The nanobody in this design run covers a surface of the bacterial quinol monooxygenase YgiN where helices lie alongside beta strands, mixing nonpolar side chains with charged ones.

Target sequence: MVTVVAKVVANKNSIEAVKAELLKLVAPTRKEAGCIEYRLHQDNTDPATFIFYENWESMEHLGQHMESPHFKAYIAAVDGLVADKTVHLMTEL

Starting nanobody: QVQLVESGGGLVQAGGSLRLSCAASRRIDDKYAMAWFRQAPGKEREFVAKINWLVNRTTYGDSVKGRFTISRDKGKNTVYLQMDSLKPEDTAVYYCAAGDFYFAGTGASQYDYWGQGTQVTVSS

The two are predicted to dock like this:
Amino acid sequence: MVTVVAKVVANKNSIEAVKAELLKLVAPTRKEAGCIEYRLHQDNTDPATFIFYENWESMEHLGQHMESPHFKAYIAAVDGLVADKTVHLMTEL
Amino acid sequence: QVQLVESGGGLVQAGGSLRLSCAASRRIDDKYAMAWFRQAPGKEREFVAKINWLVNRTTYGDSVKGRFTISRDKGKNTVYLQMDSLKPEDTAVYYCAAGDFYFAGTGASQYDYWGQGTQVTVSS
């Protein structure tokens, strides 16, 4: 099992556009093989900050997710609208 | 702070082969995807190929699928582009790039580190 924490910080004038694109990911991703958990959050203090919390059965399933049409569409749609992005791949101890 | 240096460009006849190398100044963390882009005169920079080591995936632009192969030499911090069945339309400056494995797709703006480029010229 691999845990993913992915943070996306929208440009201040793009918050609603980025939010809309991130929301489009949720339902299709939850239907993917190997998706155990896929949840999108918005920071309570900084409305530009969004965090995905994800659990996948394997790195192979995460790789398939990253090749999916909905993931590729998201990456293309938010290009130029995001001020910061980070990702952590983690193993539960 | 990663420096990328391309080599292996040159003049080649149509139908020929060429192998490009991209050397990194230090070991590239597996969390980086490595990519090749190319730019012909008067055109926008075009995605060619990407290798994503952490999830064991390669991706190719439609115009090069089946002719080009991206690979990585573990331990030497070198990425290769094998170019076979070359066509005059493949003439361009080829750039090596590195970006985050998760966020870097086919758009040039998604890559953080770039080499200086190497010229490939394919004559008919």
């Amino acid at each position: 099992m691999v845990t993913v924490v992915a943070k996306v910080v929208a440009n201040k004038n793009s918050i609603e556009a980025v939010k809309a694109e991130l929301l489009k990911l949720v339902a299709p991703t939850r239907k993917e093989a190997g998706c155990i958990e896929y949840r999108l959050h918005q920071d309570n203090t900084d409305p530009a900050t969004f965090i995905f919390y994800e659990n996948w059965e394997s790195m192979e399933h995460l790789g398939q997710h990253m090749e999916s049409p909905h993931f590729k569409a998201y990456i293309a749609a938010v290009d130029g609208l995001v001020a910061d992005k980070t990702v952590h791949l983690m193993t539960e101890l | 702070q990663v420096q990328l240096v391309e080599s292996g460009g040159g003049l080649v006849q149509a139908g020929g082969s060429l192998r490009l190398s991209c050397a990194a100044s230090r070991r590239i963390d597996d969390k980086y995807a490595m990519a090749w882009f190319r730019q012909a005169p008067g055109k926008e920079r075009e995605f060619v190929a990407k290798i994503n080591w952490l999830v064991n995936r390669t991706t190719y632009g439609d115009s090069v699928k089946g002719r080009f192969t991206i690979s990585r030499d573990k331990g030497k911090n070198t990425v290769y582009l094998q170019m076979d069945s070359l066509k005059p339309e493949d003439t361009a400056v080829y750039y090596c790039a590195a970006g985050d494995f998760y966020f870097a797709g086919t758009g040039a703006s998604q890559y953080d580190y770039w080499g200086q480029g190497t010229q490939v010229t394919v004559s008919s």

All structures and binding outcomes here are computational estimates, and none has been measured. Residues are numbered sequentially along each chain, with no antibody numbering scheme.

At the start, the binder's CDR2 loop rests on the target helix around Gly63, while CDR3 spans helices and strands through Phe101, Tyr102 and Phe103. Each trial modifies the incumbent, the best design so far, and is compared with it.

Trial 1. Does Y102E/G105P retain less affinity than the incumbent?

Prediction: Yes, far less. In CDR3, Tyr102 packs against the target's Ala6, Met66, Phe71 and Val87 and hydrogen-bonds to Glu54, while Gly105 makes no steady contact. The variant has no reliable pose. Glutamate would put like charge near Glu54, and proline could distort the loop, so either may be responsible.

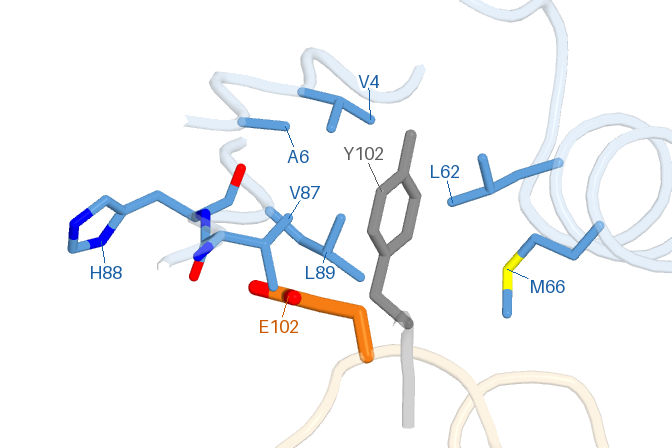
Y102E, overlaid on the earlier pose near Ala6, Met66 and Val87, with the old side chain gray, the new one orange and target residues blue. Each close-up shows one of several predicted models, with close polar atoms joined by dashes; some don't hold up in repeat predictions, and the text doesn't count them.

Trial 2. Does D100I/F103E show enhanced affinity?

Prediction: No, greatly diminished. The binder's Asp100 only grazes target Val87, but Phe103 lies against the strand from Lys85 to Val87. No convincing complex forms. Trading that ring for a charge is the likelier problem, though the substitutions are not separated.

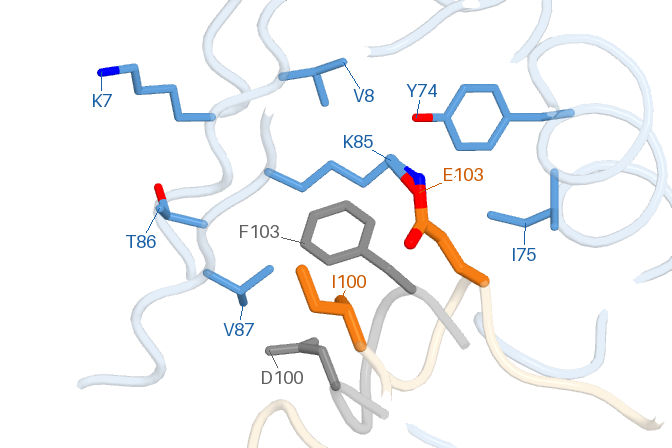
D100I/F103E with target Ile75, Lys85, Thr86 and Val87.

Trial 3. Would Y102F/F103V strengthen the binder's grip?

Prediction: No, it weakens the grip sharply, leaving the pose uncertain. Both side chains stay hydrophobic, but one loses the hydroxyl that reaches target Glu54 and the other loses its ring. Greasiness alone seems insufficient here.

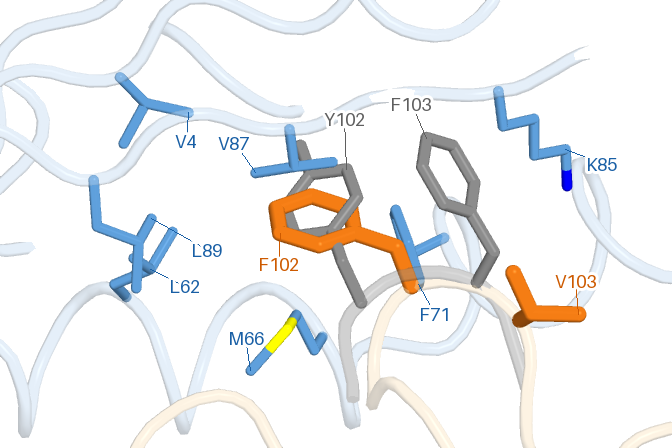
Y102F/F103V with target Met66, Phe71, Lys85 and Val87.

Trial 4. Is V55P a gain, a loss or neutral for binding?

Prediction: A loss. Val55 in CDR2 packs against target Gly63 and Met66, which proline merely brushes, and the binder's Arg57 loses contact with target Gln64. Proline's constrained backbone may keep the loop from settling on the helix.

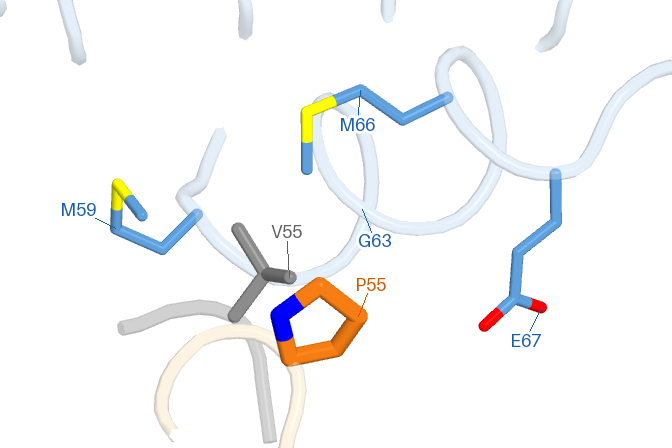
V55P with target Met59, Gly63, Met66 and Glu67.

Trial 5. Is G105S worth synthesizing for tighter binding?

Prediction: Yes, likely worth it. Serine lightly touches target Lys72 and Ile75, where glycine had no steady partner. Elsewhere, the binder's Lys50 gains a salt bridge to Glu67 as its Arg57 loses one to Glu60. Such light contact hardly explains the gain, and serine may also steady CDR3. G105S is carried forward.

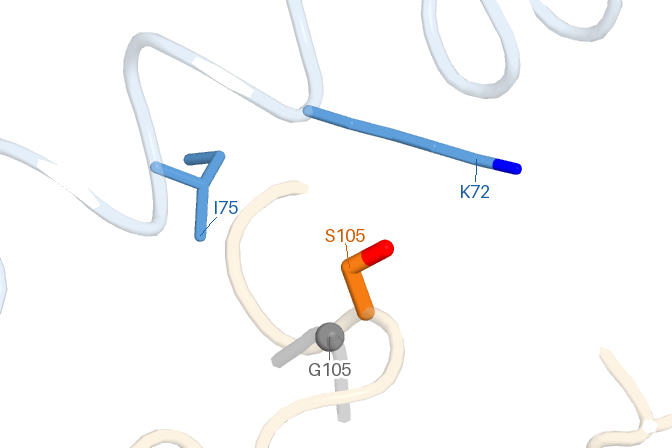
G105S with target Lys72 and Ile75.

Trial 6. How does L54V/S105K rate as a modification?

Prediction: Harmful, most likely. Position 54 in CDR2 skims target Met59 and Leu89 with either side chain. Lys105 reaches further than serine, hydrogen-bonding to the Met66 backbone and packing on Phe71 and Ile75, but the binder's Gln110 loses Ile75. The added contacts do not explain the decline; partly burying a charge might.

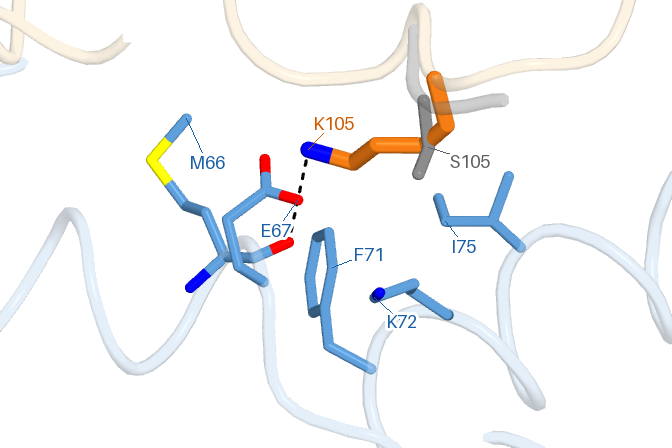
S105K with target Met66, Phe71, Lys72 and Ile75.

Trial 7. Does F103I retain less affinity than the incumbent?

Prediction: Yes, much less. The packing of Phe103 along target Lys85, Thr86 and Val87 gives way to no dependable pose. This substitution stands alone, so the position itself matters. A branched aliphatic side chain apparently cannot replace the broad, flat ring.

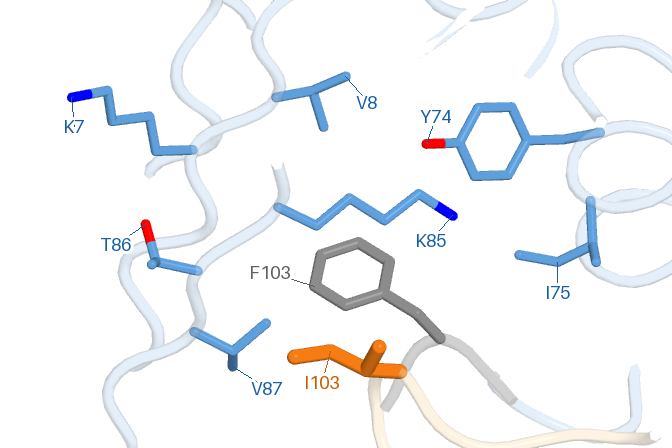
F103I with target Val8, Tyr74, Ile75, Lys85 and Val87.

Trial 8. Does F103M/S109H show enhanced affinity?

Prediction: No, severely diminished, with no settled binding mode. Methionine replaces the same ring, while histidine replaces a CDR3 serine that hydrogen-bonds to target Asp79. The result fits a need for an aromatic at 103, although Ser109 could matter too.

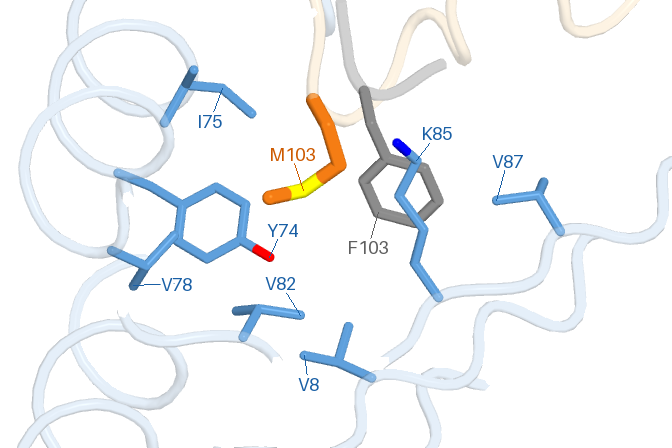
F103M with target Val8, Tyr74, Ile75 and Val87.

Trial 9. Would F101K/Y102W tighten the grip?

Prediction: No, it loosens it drastically, and the binder cannot be placed with confidence. Lysine brings charge to where Phe101 meets the target's nonpolar Met66, Val87 and Leu89. Tryptophan may also be too bulky for the space Tyr102 occupies.

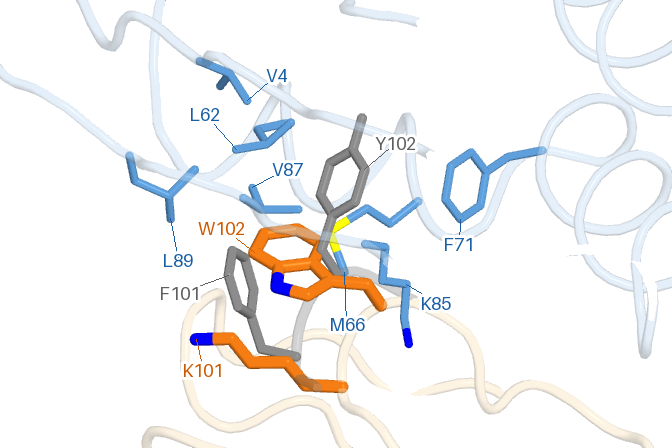
F101K/Y102W with target Leu62, Met66, Phe71, Val87 and Leu89.

Trial 10. Does N52M/R57Y count as a gain, a loss or neutral?

Prediction: A loss. In CDR2, Met52 packs on target Met59 and Met66, where asparagine only grazed Met66. Tyr57 keeps arginine's contact with Gly63 and adds a hydrogen bond to its backbone. However, the binder's Val55 loses Gly63 and Met66, suggesting that the new side chains displace a useful neighbor.

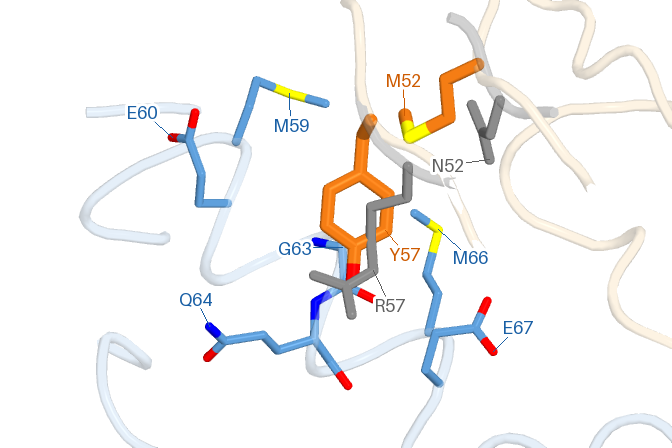
N52M/R57Y with target Met59, Gly63, Met66 and Glu67.

Trial 11. Is R57T/F103W worth making for tighter binding?

Prediction: Yes, probably. Thr57 keeps target Gly63 and adds Glu67. Trp103 retains Lys85 and Thr86, gives up Val87, and reaches Ala6, Val8, Tyr74 and Ile75, while the binder's Phe101 loses Met66. The larger ring plausibly fills the space between strands and helix, though neither substitution is tested alone. Both are kept.

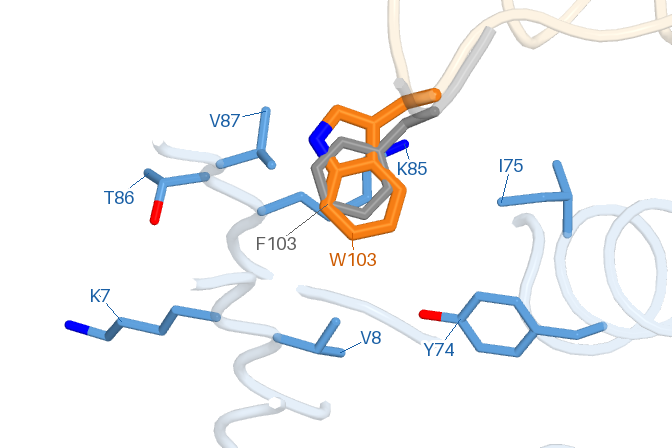
F103W with target Val8, Tyr74, Ile75, Lys85 and Thr86.

Trial 12. How does F101W/T106L rate?

Prediction: Beneficial, most likely. Trp101 keeps target Val87 and exchanges Leu89 for Leu62 and Met66. Further along CDR3, Leu106 brushes Lys72, where threonine had no steady contact, and the binder's Ser105 now packs on Ile75. Either substitution could improve the nonpolar fit, and both join the incumbent.

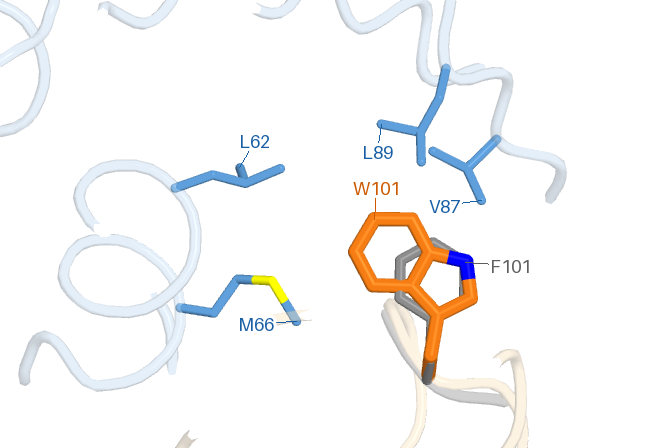
F101W with target Leu62, Met66, Val87 and Leu89.

Trial 13. Does W101F/Q110N retain less affinity than the incumbent?

Prediction: Yes, it retains less. The restored Phe101 trades target Leu62 for Leu89. In CDR3, Asn110 hydrogen-bonds to Lys85, whereas glutamine skimmed Ile75 and Asp79. The binder's Leu54 loses Met59 and its Trp103 loses Ala6, so the new bond may come at the expense of packing.

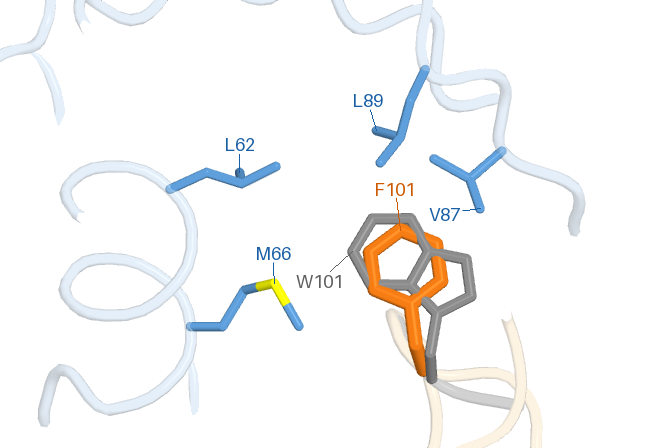
W101F, paired here with Q110N, with target Leu62, Met66, Val87 and Leu89.

Trial 14. Does W101F alone show enhanced affinity?

Prediction: No, comparable. Phe101 again swaps target Leu62 for Leu89, while the binder's Trp103 loses Ala6 and its Tyr102 loses the hydrogen bond to Glu54. Either ring appears adequate at 101, which points to Q110N in trial 13's decline and T106L in trial 12's gain. The incumbent keeps Trp101.

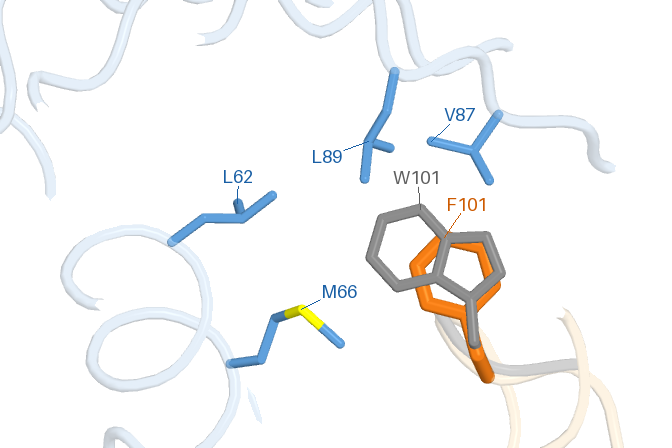
W101F alone with target Leu62, Met66, Val87 and Leu89.

Trial 15. Would T57E strengthen the grip?

Prediction: No, it weakens it greatly. Thr57 sits against target Gly63 and Glu67, and with glutamate there no credible pose emerges. Repulsion from Glu67 is a reasonable inference, since both arginine and threonine are accommodated.

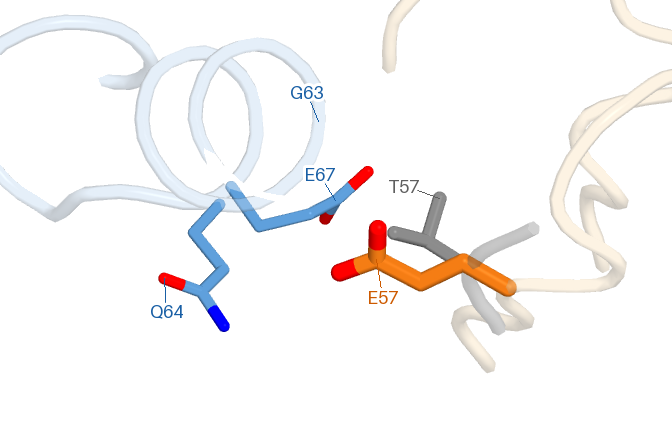
T57E with target Gly63, Gln64 and Glu67.

Trial 16. Is T58I a gain, a loss or neutral?

Prediction: Neutral. Thr58 in CDR2 only just reaches target Glu67, and isoleucine has no consistent contact. Extra hydrophobicity presumably achieves little without a surface to cover. The incumbent stands.

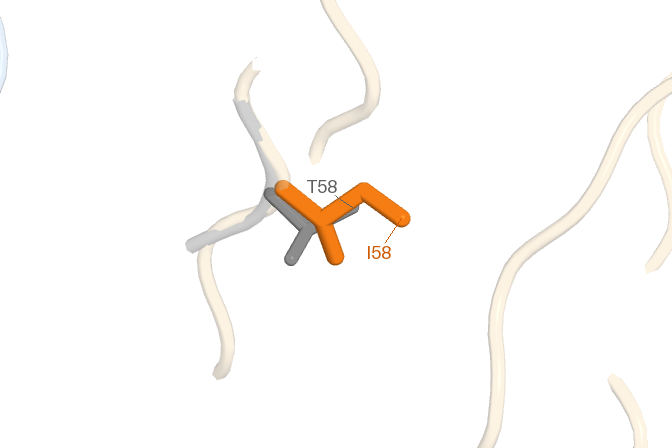
T58I, with no target residue close enough to be drawn.

Trial 17. Is G107L/Q110N worth synthesizing for tighter binding?

Prediction: Yes, likely so. Leu107 packs on target Ala76 and Asp79, where glycine had no steady contact, and the binder's Leu106 settles against Lys72. Asn110 skims Ile75 and Asp79 just as glutamine did. Given trial 13, leucine is the more plausible contributor, though it is never tested alone. Both are carried forward.

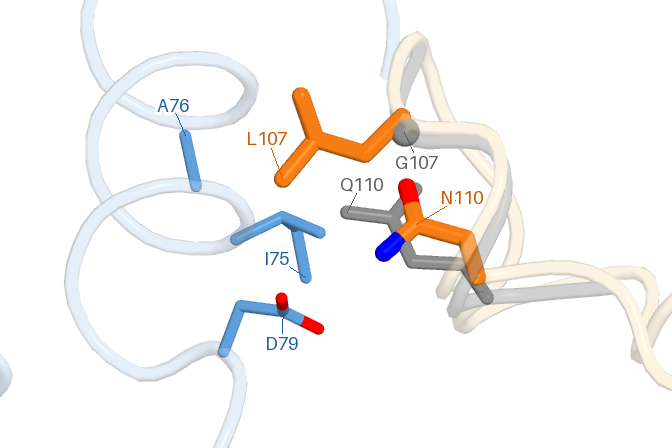
G107L/Q110N with target Ile75, Ala76 and Asp79.

Trial 18. How does V55T/Y102F rate?

Prediction: Very harmful, most likely, with no trustworthy pose. Threonine adds polarity where Val55 meets target Leu62, Gly63 and Met66, and phenylalanine removes the hydroxyl bonded to Glu54. Y102F also features in trial 3's steep drop, but that bond disappears harmlessly in trial 14, so its loss is an incomplete explanation.

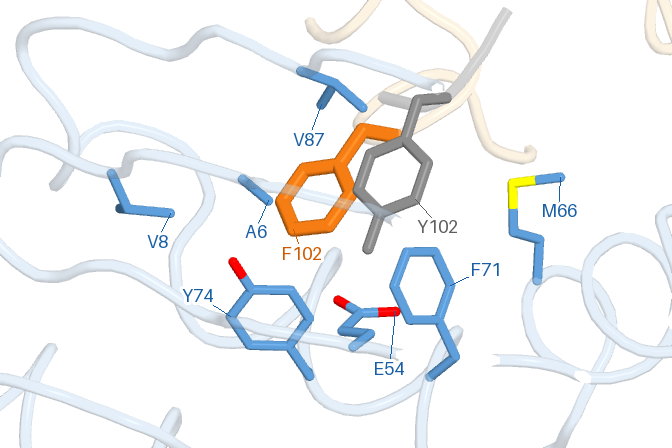
Y102F with target Ala6, Glu54, Met66, Phe71 and Val87.

Trial 19. Does W101V/Y102Q retain less affinity than the incumbent?

Prediction: Yes, far less, and the pose is unresolved. The pair removes neighboring rings that together cover target Val4, Ala6, Leu62, Met66, Phe71 and Val87. Valine is probably too small and glutamine too polar to replace that packing, though their effects cannot be separated.

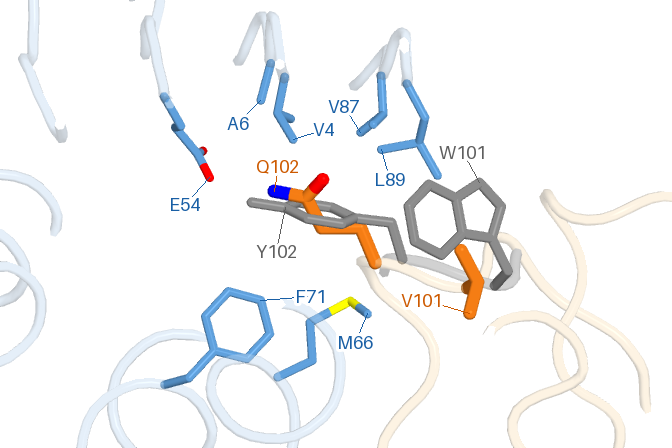
W101V/Y102Q with target Ala6, Glu54, Met66, Phe71 and Val87.

The best design overall comes from trial 17 and carries R57T/F101W/F103W/G105S/T106L/G107L/Q110N. It has a confidently modelled interface and is predicted to bind far better than the starting nanobody.

Final nanobody: QVQLVESGGGLVQAGGSLRLSCAASRRIDDKYAMAWFRQAPGKEREFVAKINWLVNTTTYGDSVKGRFTISRDKGKNTVYLQMDSLKPEDTAVYYCAAGDWYWASLLASNYDYWGQGTQVTVSS

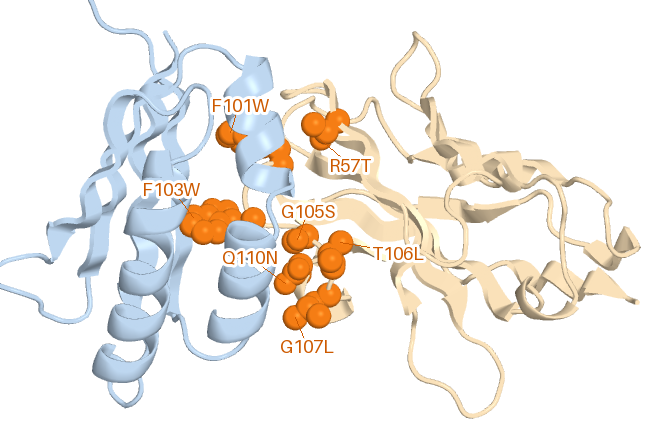
The final complex, with the target pale blue, the binder pale orange and side chains that differ from the start as orange spheres.

For this target, the predictions favor an aromatic core in CDR3. Binder position 101 accepts phenylalanine or tryptophan. Tyrosine is the safest choice at 102, within reach of target Glu54, although it is only ever replaced alongside another substitution. Position 103 appears to need a ring, with tryptophan reaching from the target's strands to Tyr74 and Ile75.

Around that core, the modelled binder benefits from a small serine at 105 and carries leucines at 106 and 107 against the target's Lys72 to Ala76 stretch, with Ser109 bonded to Asp79. In CDR2, the predictions favor valine at 55 against the helix, and Lys50, Thr57 and Thr59 around target Glu67. They argue against an acid at 57, proline at 55, charged or nonaromatic replacements in the core, and new contacts that displace existing packing.